Mutating an antibody Fv against a YkuD domain-containing protein

The surface covered by this antibody belongs to a YkuD domain-containing protein from the Parcubacteria group. It consists mostly of loops, with some helix and strand, and mixes nonpolar side chains and glycine backbone with charges of both signs.

Target sequence: MLGIAAIKPIGEDAVRVITINETTIVVNDVAPKLPLDGAQVESHTGNGWVVVEKRTDGLYVGGNKVVLYLSRRQQGSKSLNGYELRDEPTRKPVFNANLLDALLENPHLIPEDWKKDGEGYTRHIFFWGTIYRSPGGDPFVYSLFWSDDGWHRGSRFLLDVWNVARPAALRAVPTGRQAS

Starting Fv: VH: EVQLQESGPSLVKPSQTLSLTCSVTGDSSSEKSWSWIRKFPGNKLEYMGYIDEDGIAFYHPSLKSRISITRDTSKNQYYLQLNSVTTEDTATYYCASYNSAVWGAGTTVTVSS VL: DIVLTQSPATLSVTPGDSVSLSCRASQSISDVLHWYQQKSHESPRLLIKYASRLMSGIPSRFSGSGSGTDFTLSINSVETEDFGMYFCQQLRSLPFTFGGGTKLEIK

Computed backbone of the complex, before any changes:
């Protein structure tokens, strides 16, 4: 298929997020927001307005729990770049940058355990549903991470190292059904 | 603009450890991962490995048992150690950005008794 | 490891000739291939990234094409300063690998 379809981003003034209550927002994930500095959207996967809800056991989007996924190839001293990660079949249920932006605007919805892994290291959580390309031609993905003063947006080029600190936000597969 | 300069010995005896330093100067704020590449006589290039901004290193599988790449972020310096060298390790050694867009000047190391 | 095969190994031309250098990958690397020039006693210089994106400051007589497994570097009207070694590099999968090079020399 033609690699990059023309994707028409929503302007900065368009309504993206509707607050329902303290635990629930609705997010329009159809069209990506343009990044700063003249980057282009290379790919974006969205489904329209989705309900985002914080529950006692985590964050839910469209009724599905968001899980933080690390490929076995990211663990230990394994070598893996972003192109190799993108190609893995298990990465299909990704979330896009519109969810990331909505969480940054509503940080009280972000689960506390997203801040650090079991070893106490900061997680950098990537939203692979939107891939941008810099003016220099480098494709990249945005991330969410916690520092001492709050939640922040990060980014990483596909042509870079993707180690254990860099999980993806994925939709959980329902229990009792085998993935095919 | 970032600049890379290799330093270290030009002659190393077989079985010894080759130790090289890469000094990074200029604006390196956009370049967080650094690599070592060597060019053998006969123009063959080998990507030896890199170290990322978290201090996690990747090593080419053929070198994995002998190589170490480390850093001192306070000095903005990156180090290569290659243990148990043989004459087959004679090469010009370069440091470079992870994506190989920026290269140092290179330093020729001869392994000879 | 992904093997890159460059051909020809040596290309002898007269200044003013137009040339094409080939790089073939042992498996698909999409467009994640860079081209480098290395002259005697110099470091490699990045000419083209992502198969076709010409780096700033590189003359427009250089161009690149290809995707997947077959890649070409073209030089329209070779100039005397273009003689030297040319390498391709794949950056799709670690370990990153280089082709064996093509020597561009005066006929």
């Amino acid at each position: 298929m033609l690699g990059i379809a023309a994707i028409k981003p929503i302007g900065e003034d368009a309504v993206r997020v509707i607050t329902i209550n303290e635990t629930t927002i609705v997010v329009n994930d159809v069209a990506p927001k343009l990044p700063l500095d003249g980057a282009q959207v290379e790919s974006h996967t969205g489904n329209g307005w989705v309900v985002v809800e914080k529950r006692t056991d985590g964050l839910y989007v469209g009724g599905n729990k968001v899980v933080l996924y690390l490929s076995r190839r990211q663990q230990g001293s394994k070598s893996l770049n972003g192109y190799e990660l993108r190609d893995e079949p298990t990465r299909k249920p990704v979330f896009n940058a519109n969810l990331l932006d909505a969480l940054l605007e509503n940080p009280h919805l972000i689960p506390e355990d997203w801040k650090k892994d079991g070893e106490g290291y900061t997680r950098h959580i990537f939203f692979w549903g939107t891939i941008y390309r810099s003016p220099g031609g480098d494709p990249f993905v945005y991330s969410l991470f916690w520092s001492d003063d709050g939640w922040h947006r990060g980014s990483r080029f596909l042509l870079d190292v993707w180690n254990v600190a860099r999980p993806a936000a994925l939709r959980a597969v329902p229990t009792g059904r085998q993935a095919s | 603009e970032v600049q890379l300069q290799e330093s270290g010995p030009s002659l190393v005896k077989p079985s010894q450890t080759l130790s090289l330093t890469c000094s990074v100067t200029g604006d390196s704020s956009s370049e967080k991962s650094w690599s070592w590449i060597r060019k053998f006589p006969g123009n063959k290039l080998e990507y030896m490995g890199y170290i990322d901004e978290d201090g996690i290193a990747f090593y080419h599988p053929s070198l994995k048992s002998r190589i170490s790449i480390t850093r001192d972020t306070s000095k903005n310096q990156y180090y290569l150690q290659l243990n148990s060298v043989t004459t087959e390790d004679t090469a010009t050694y370069y440091c470079a950005s992870y994506n190989s867009a920026v290269w140092g000047a290179g330093t020729t190391v001869t392994v000879s008794s | 490891d992904i093997v890159l095969t460059q051909s020809p190994a040596t290309l002898s031309v007269t200044p003013g000739d137009s040339v094409s250098l080939s790089c073939r990958a042992s498996q698909s690397i999409s467009d994640v291939l860079h081209w480098y020039q290395q002259k005697s006693h110099e470091s490699p210089r990045l000419l083209i990234k992502y198969a076709s994106r010409l780096m700033s400051g590189i003359p427009s007589r250089f161009s690149g094409s290809g995707s997947g497994t077959d890649f070409t570097l073209s030089i329209n009207s070779v100039e005397t300063e273009d003689f030297g070694m040319y390498f391709c590099q794949q950056l799709r999968s670690l370990p990153f690998t280089f082709g064996g090079g093509t020597k561009l020399e005066i006929k």

All structures and binding effects described here come from calculation rather than measurement. Residues are numbered sequentially along each chain, not by an antibody scheme. Binder residues are marked heavy or light, and unmarked residues are the target's.

At the start, heavy Tyr98 in CDR-H3 lies against Leu159, Asp160 and Val161. In CDR-H2, heavy Glu53 and heavy Asp54 pair with Arg156 and Arg166. CDR-L2 and the adjoining framework cover Gly136 through Pro139, while CDR-L3 meets Asn81 and the helix carrying Tyr83, Glu84 and Asp87. Each round mutates the running best and is compared with it.

1. With light K49Y, predicted binding is much weaker. This framework lysine forms a salt bridge with Asp138 and a hydrogen bond to the Gly136 backbone. The mutant has no reliable modelled placement, so its contacts are unknown, but a neutral ring is probably a poor substitute for a positive charge facing Asp138. The starting design remains the running best.

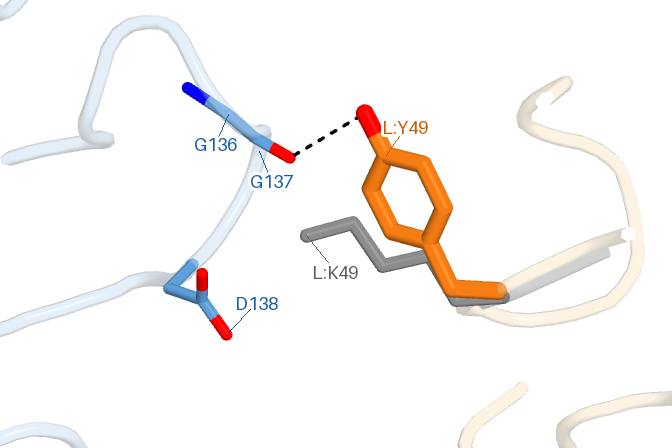
Light K49Y beside Gly136, Gly137 and Asp138, with the old side chain gray, the new one orange and target residues blue. Throughout, dashed lines are the polar contacts of just the one model drawn; the text follows the consensus of the predictions, so the two can differ.

2. Light K49S+Y50W is strongly disfavored by the calculation. Light Tyr50, in CDR-L2, rests on Gly137, Asp138 and Pro139 and hydrogen-bonds to Asp138. No dependable complex emerges for the mutant. Replacing both partners of Asp138 is a plausible cause, although the two effects cannot be separated.

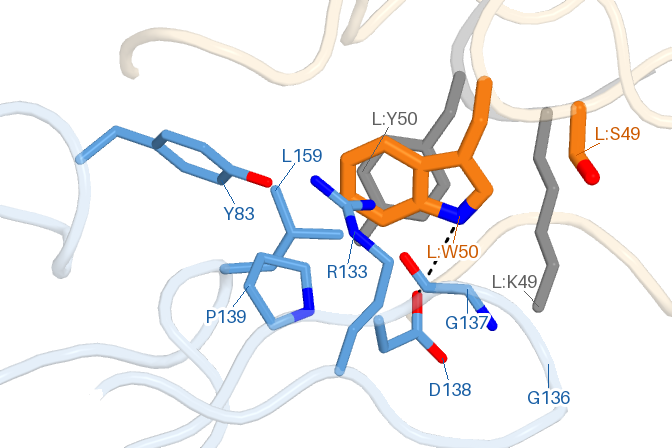
Light K49S+Y50W with Arg133 and the stretch from Gly136 to Pro139.

3. Light R53L+R92W is computed to be highly unfavorable. Light Arg53 (CDR-L2) and light Arg92 (CDR-L3) each lie near a like charge, Arg133 and Arg86 respectively. However, the former also touches Gly137, and the latter leans on Tyr83, pairs with Asp87 and bonds to Asn81 through its backbone. The mutant's position is uncertain, but the lost attractions may outweigh any relief from repulsion.

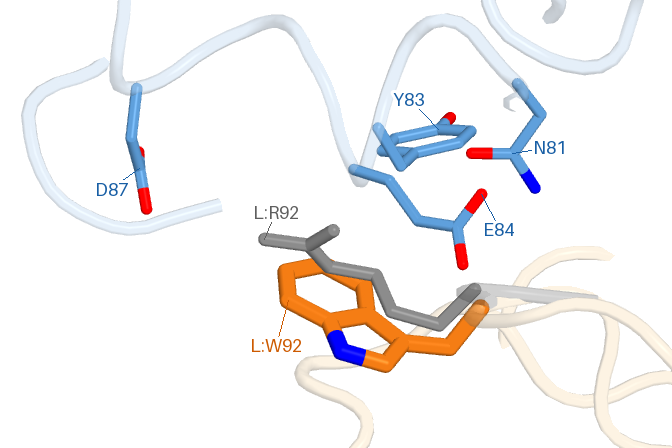
Light R92W with Asn81, Tyr83, Glu84 and Asp87.

4. For light L91Y+S93D, both in CDR-L3, predicted binding is far weaker. Light Leu91 contacts Leu159 and makes a backbone hydrogen bond to Asn81, while light Ser93 sits against Glu84. The new contacts cannot be assigned reliably. Tyrosine might crowd Leu159, aspartate might repel Glu84, or both.

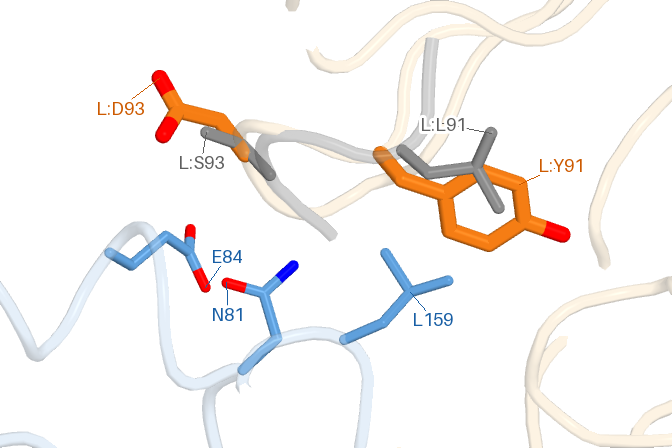
Light L91Y+S93D near Asn81, Glu84 and Leu159.

5. The calculation strongly disfavors light D31W in CDR-L1. The aspartate only grazes Arg133 and the mutant yields no trustworthy complex, so the contacts do not explain the size of the loss. A large neutral ring may be ill suited to a site near a positive charge.

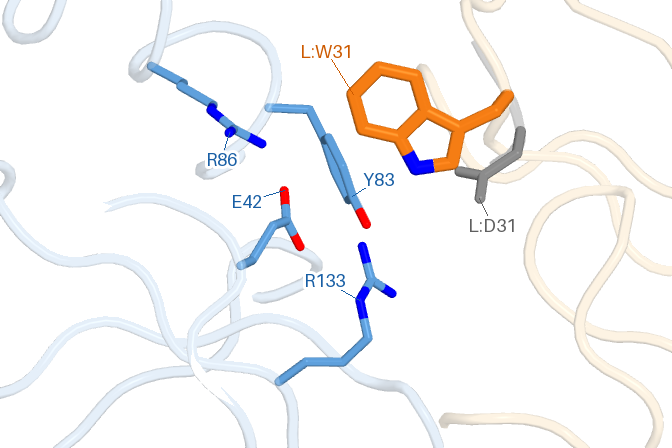
Light D31W among Glu42, Tyr83, Arg86 and Arg133.

6. Light R53Y+F96Y makes predicted binding stronger. Light Tyr53 covers Gly136 as well as Gly137 and removes a positive charge near Arg133, which now forms a salt bridge with light Asp31. In CDR-L3, light Phe96 only brushes Asn81 and Leu159, whereas tyrosine, with its added hydroxyl, hydrogen-bonds to Asn81. Heavy Asn99 loses contact with Leu159. Either mutation could supply the gain, and both enter the running best.

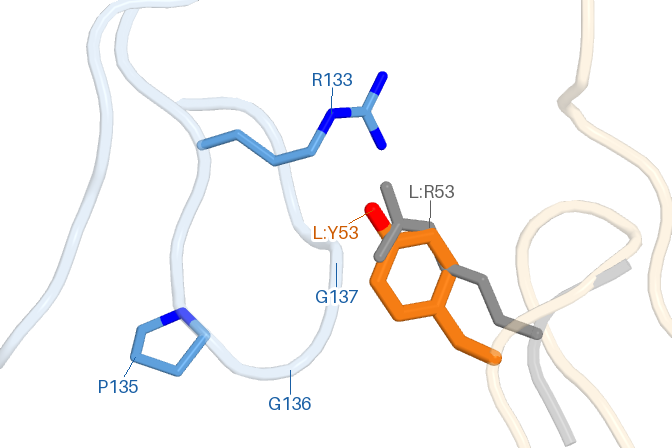
Light R53Y with Arg133, Pro135, Gly136 and Gly137.

7. Heavy D52S+I56Y, in CDR-H2, is computed to be favorable. In the running best, heavy Asp52 makes only marginal contact with Val161 and Asn163; the smaller, neutral serine settles against Val161. Heavy Tyr56 keeps isoleucine's contact with Asn163 and also reaches Ser77, so its ring plausibly helps by spanning two loops. Elsewhere, light Tyr53 gains contact with Arg133 and heavy Tyr98 parts from Val161. The pair is carried forward, with each mutation's share unknown.

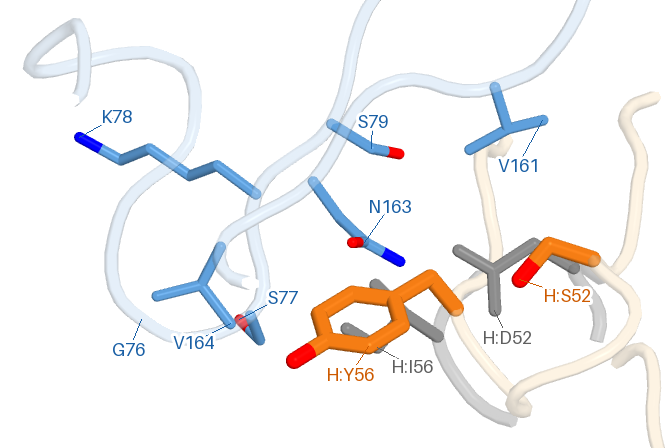
Heavy D52S+I56Y with Gly76 through Ser79, Val161 and Asn163.

8. Predicted binding weakens with light L91R. Arginine still touches Leu159, but the backbone hydrogen bond to Asn81 disappears, as does the contact between heavy Tyr98 and Leu159. A long, charged side chain seems to disturb a nonpolar spot shared by the two chains. Light Leu91 stays.

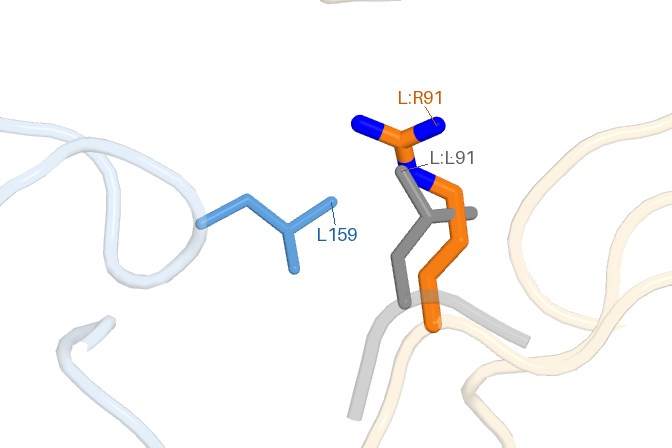
Light L91R next to Leu159.

9. Heavy Y56R + light D31H is disfavored by the calculation. Heavy Arg56 trades the ring's contacts with Ser77 and Asn163 for a hydrogen bond to the Gly76 backbone. Light His31 loses the salt bridge to Arg133 and finds no lasting partner. The pairing of heavy Asp54 with Arg166 also breaks. Light Arg92 is no longer close to Arg86, but that relief apparently cannot offset the combined losses.

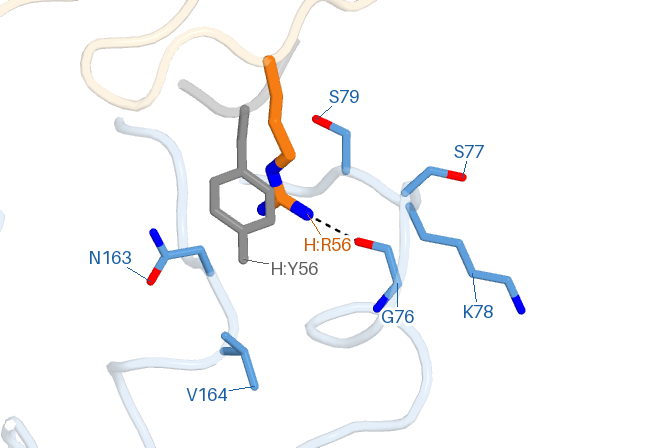
Heavy Y56R with Gly76, Ser77 and Asn163.

10. With heavy D54F + light R92G, predicted binding is much weaker. Phenylalanine lacks the carboxylate with which heavy Asp54 pairs with Arg166, and the hydrogen bond to Asn163 is also at risk. Glycine leaves no side chain for Tyr83 or Asp87. The mutant cannot be placed with confidence, so the loss of charge pairing on both chains is only a likely explanation.

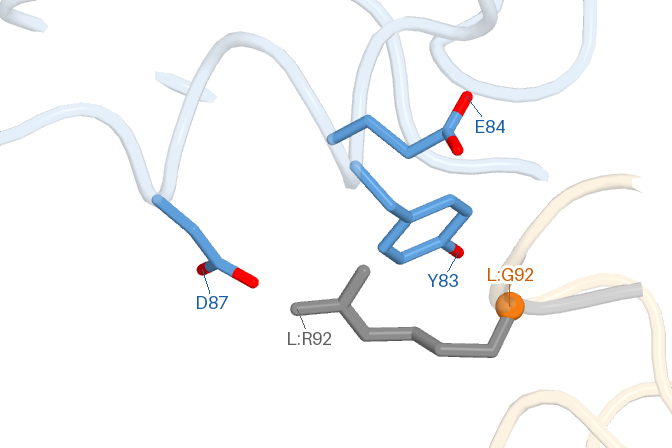
Light R92G, overlaid on the earlier design's pose, with Tyr83, Glu84 and Asp87.

11. Heavy Y56T + light R92N is computed to be very unfavorable. Heavy Thr56 touches Val161 instead of Ser77 and Asn163. Light Asn92 merely skims Asn81, Tyr83 and Glu84, with no salt bridge to Asp87. Heavy Tyr50 also loses a hydrogen bond to Ser79, and heavy Glu53 a salt bridge to Arg166. Both replacements appear too short to reach the former partners, though neither is tested alone.

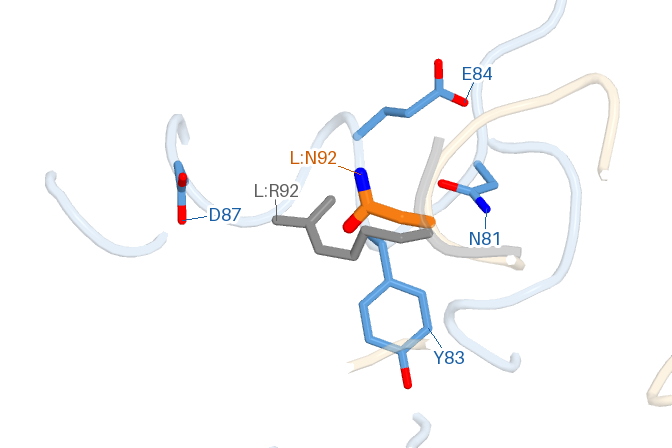
Light R92N with Asn81, Tyr83, Glu84 and Asp87.

12. The calculation favors light L94T in CDR-L3. Leucine bonds to Glu84 only through its backbone; threonine keeps that hydrogen bond and adds one from its side chain. A hydroxyl suits a neighboring carboxylate better than a hydrocarbon does, which probably explains the gain. Heavy Tyr98 regains Val161, while light Lys49 gives up its hydrogen bond to Gly136. The mutation joins the running best.

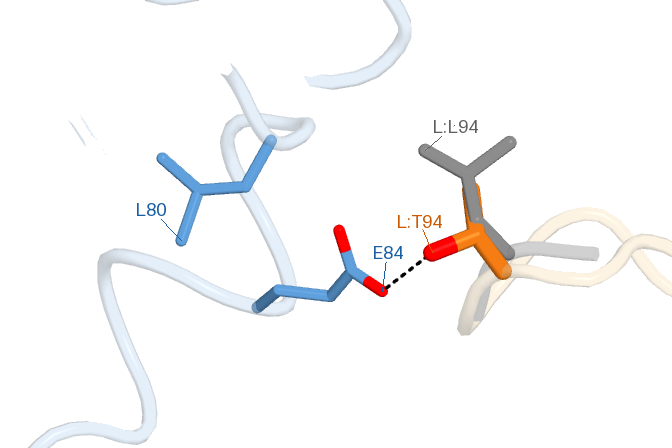
Light L94T beside Leu80 and Glu84.

13. Light K49T+Y96N leaves predicted binding far weaker. Light Thr49 hydrogen-bonds to the Gly136 backbone but cannot form lysine's salt bridge with Asp138. Light Asn96 loses the bond to Asn81 and has no persistent contact. The heavy chain also sheds contacts with Ser77, Ser79 and Asp160. Either mutation may contribute, but together with rounds 1 and 12 this suggests that the charge of light Lys49 matters more than a bond to Gly136.

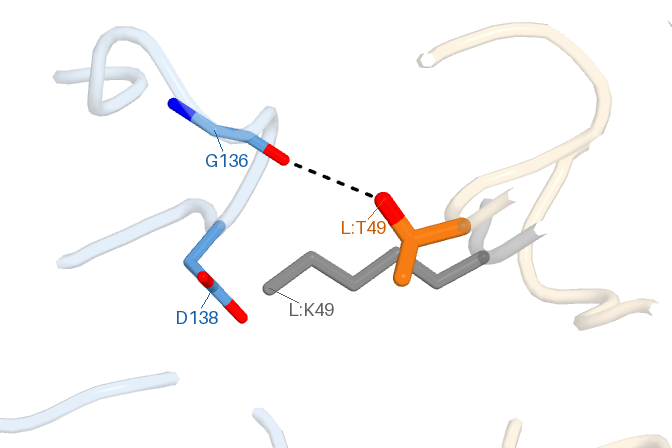
Light K49T with Gly136 and Asp138.

14. Heavy Y56D is computed to be unfavorable. The tyrosine by now lies along Ser77, Lys78, Ser79 and Asn163, whereas aspartate holds on to nothing, not even the positive Lys78. The hydrogen bond from heavy Tyr50 to Ser79 goes too. This single mutation suggests that the site rewards a broad contact surface more than a negative charge.

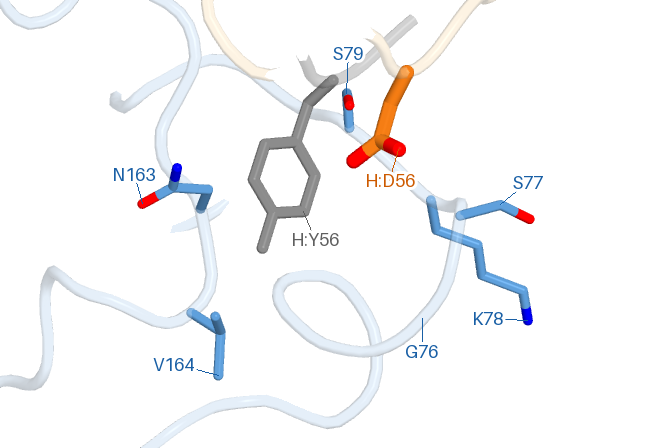
Heavy Y56D with Gly76 through Ser79, Asn163 and Val164.

15. With heavy Y56F, predicted binding is essentially unchanged. Phenylalanine keeps the contacts with Ser77 and Asn163, though not those with Lys78 and Ser79. The ring therefore seems to do most of the work, with little owed to the hydroxyl. The running best retains tyrosine.

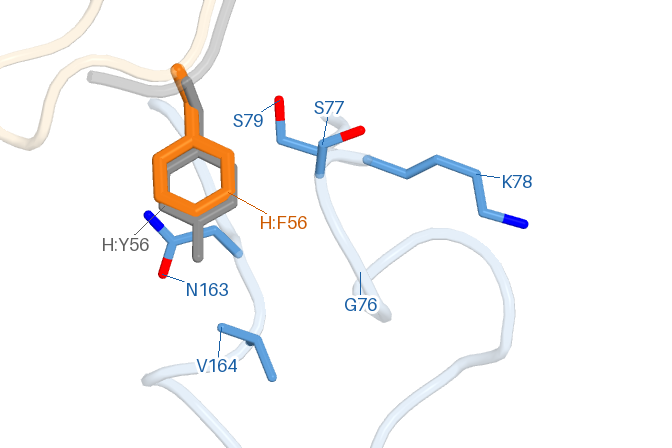
Heavy Y56F with Gly76 through Ser79, Asn163 and Val164.

The best design overall is that of round 12, which carries heavy D52S+I56Y and light R53Y+L94T+F96Y. Its predicted binding is much stronger than that of the starting Fv, and its interface is modelled with confidence.

Final Fv: VH: EVQLQESGPSLVKPSQTLSLTCSVTGDSSSEKSWSWIRKFPGNKLEYMGYISEDGYAFYHPSLKSRISITRDTSKNQYYLQLNSVTTEDTATYYCASYNSAVWGAGTTVTVSS VL: DIVLTQSPATLSVTPGDSVSLSCRASQSISDVLHWYQQKSHESPRLLIKYASYLMSGIPSRFSGSGSGTDFTLSINSVETEDFGMYFCQQLRSTPYTFGGGTKLEIK

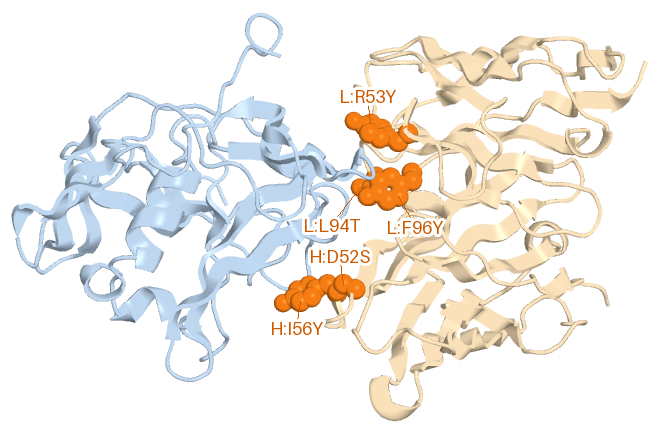
The whole final complex, with the target pale blue, the binder pale orange and side chains that differ from the start as orange spheres.

The predictions favor a binder that answers this target's charges one by one. Light Lys49 faces Asp138, light Arg92 faces Asp87, light Asp31 faces Arg133, and heavy Glu53 and heavy Asp54 meet the basic patch of Arg156 and Arg166. Single mutations support keeping light Lys49 and light Asp31. The case for light Arg92 and heavy Asp54 rests on paired mutations, and that for heavy Glu53 on modelled contacts alone.

Between the charges, the calculation favors aromatic rings laid over loops: tyrosines at light 50 and 53 along Gly136 to Pro139, and tyrosine or phenylalanine at heavy 56 between Ser77 and Asn163. Leu159 and Val161 are covered by uncharged residues, namely light Leu91, heavy Tyr98, heavy Tyr50 and a small serine at heavy 52. Hydroxyls are favored where they reach a polar partner, at light 94 for Glu84 and, less certainly, at light 96 for Asn81.

The predictions argue against trading salt bridges for bulk, placing a positive charge at light 91, or putting a short acidic side chain at heavy 56. They also advise caution before removing a residue merely because a like charge is near: light Arg92 stays close to Arg86 in the best design, and every variant that replaces it is computed to bind far more weakly.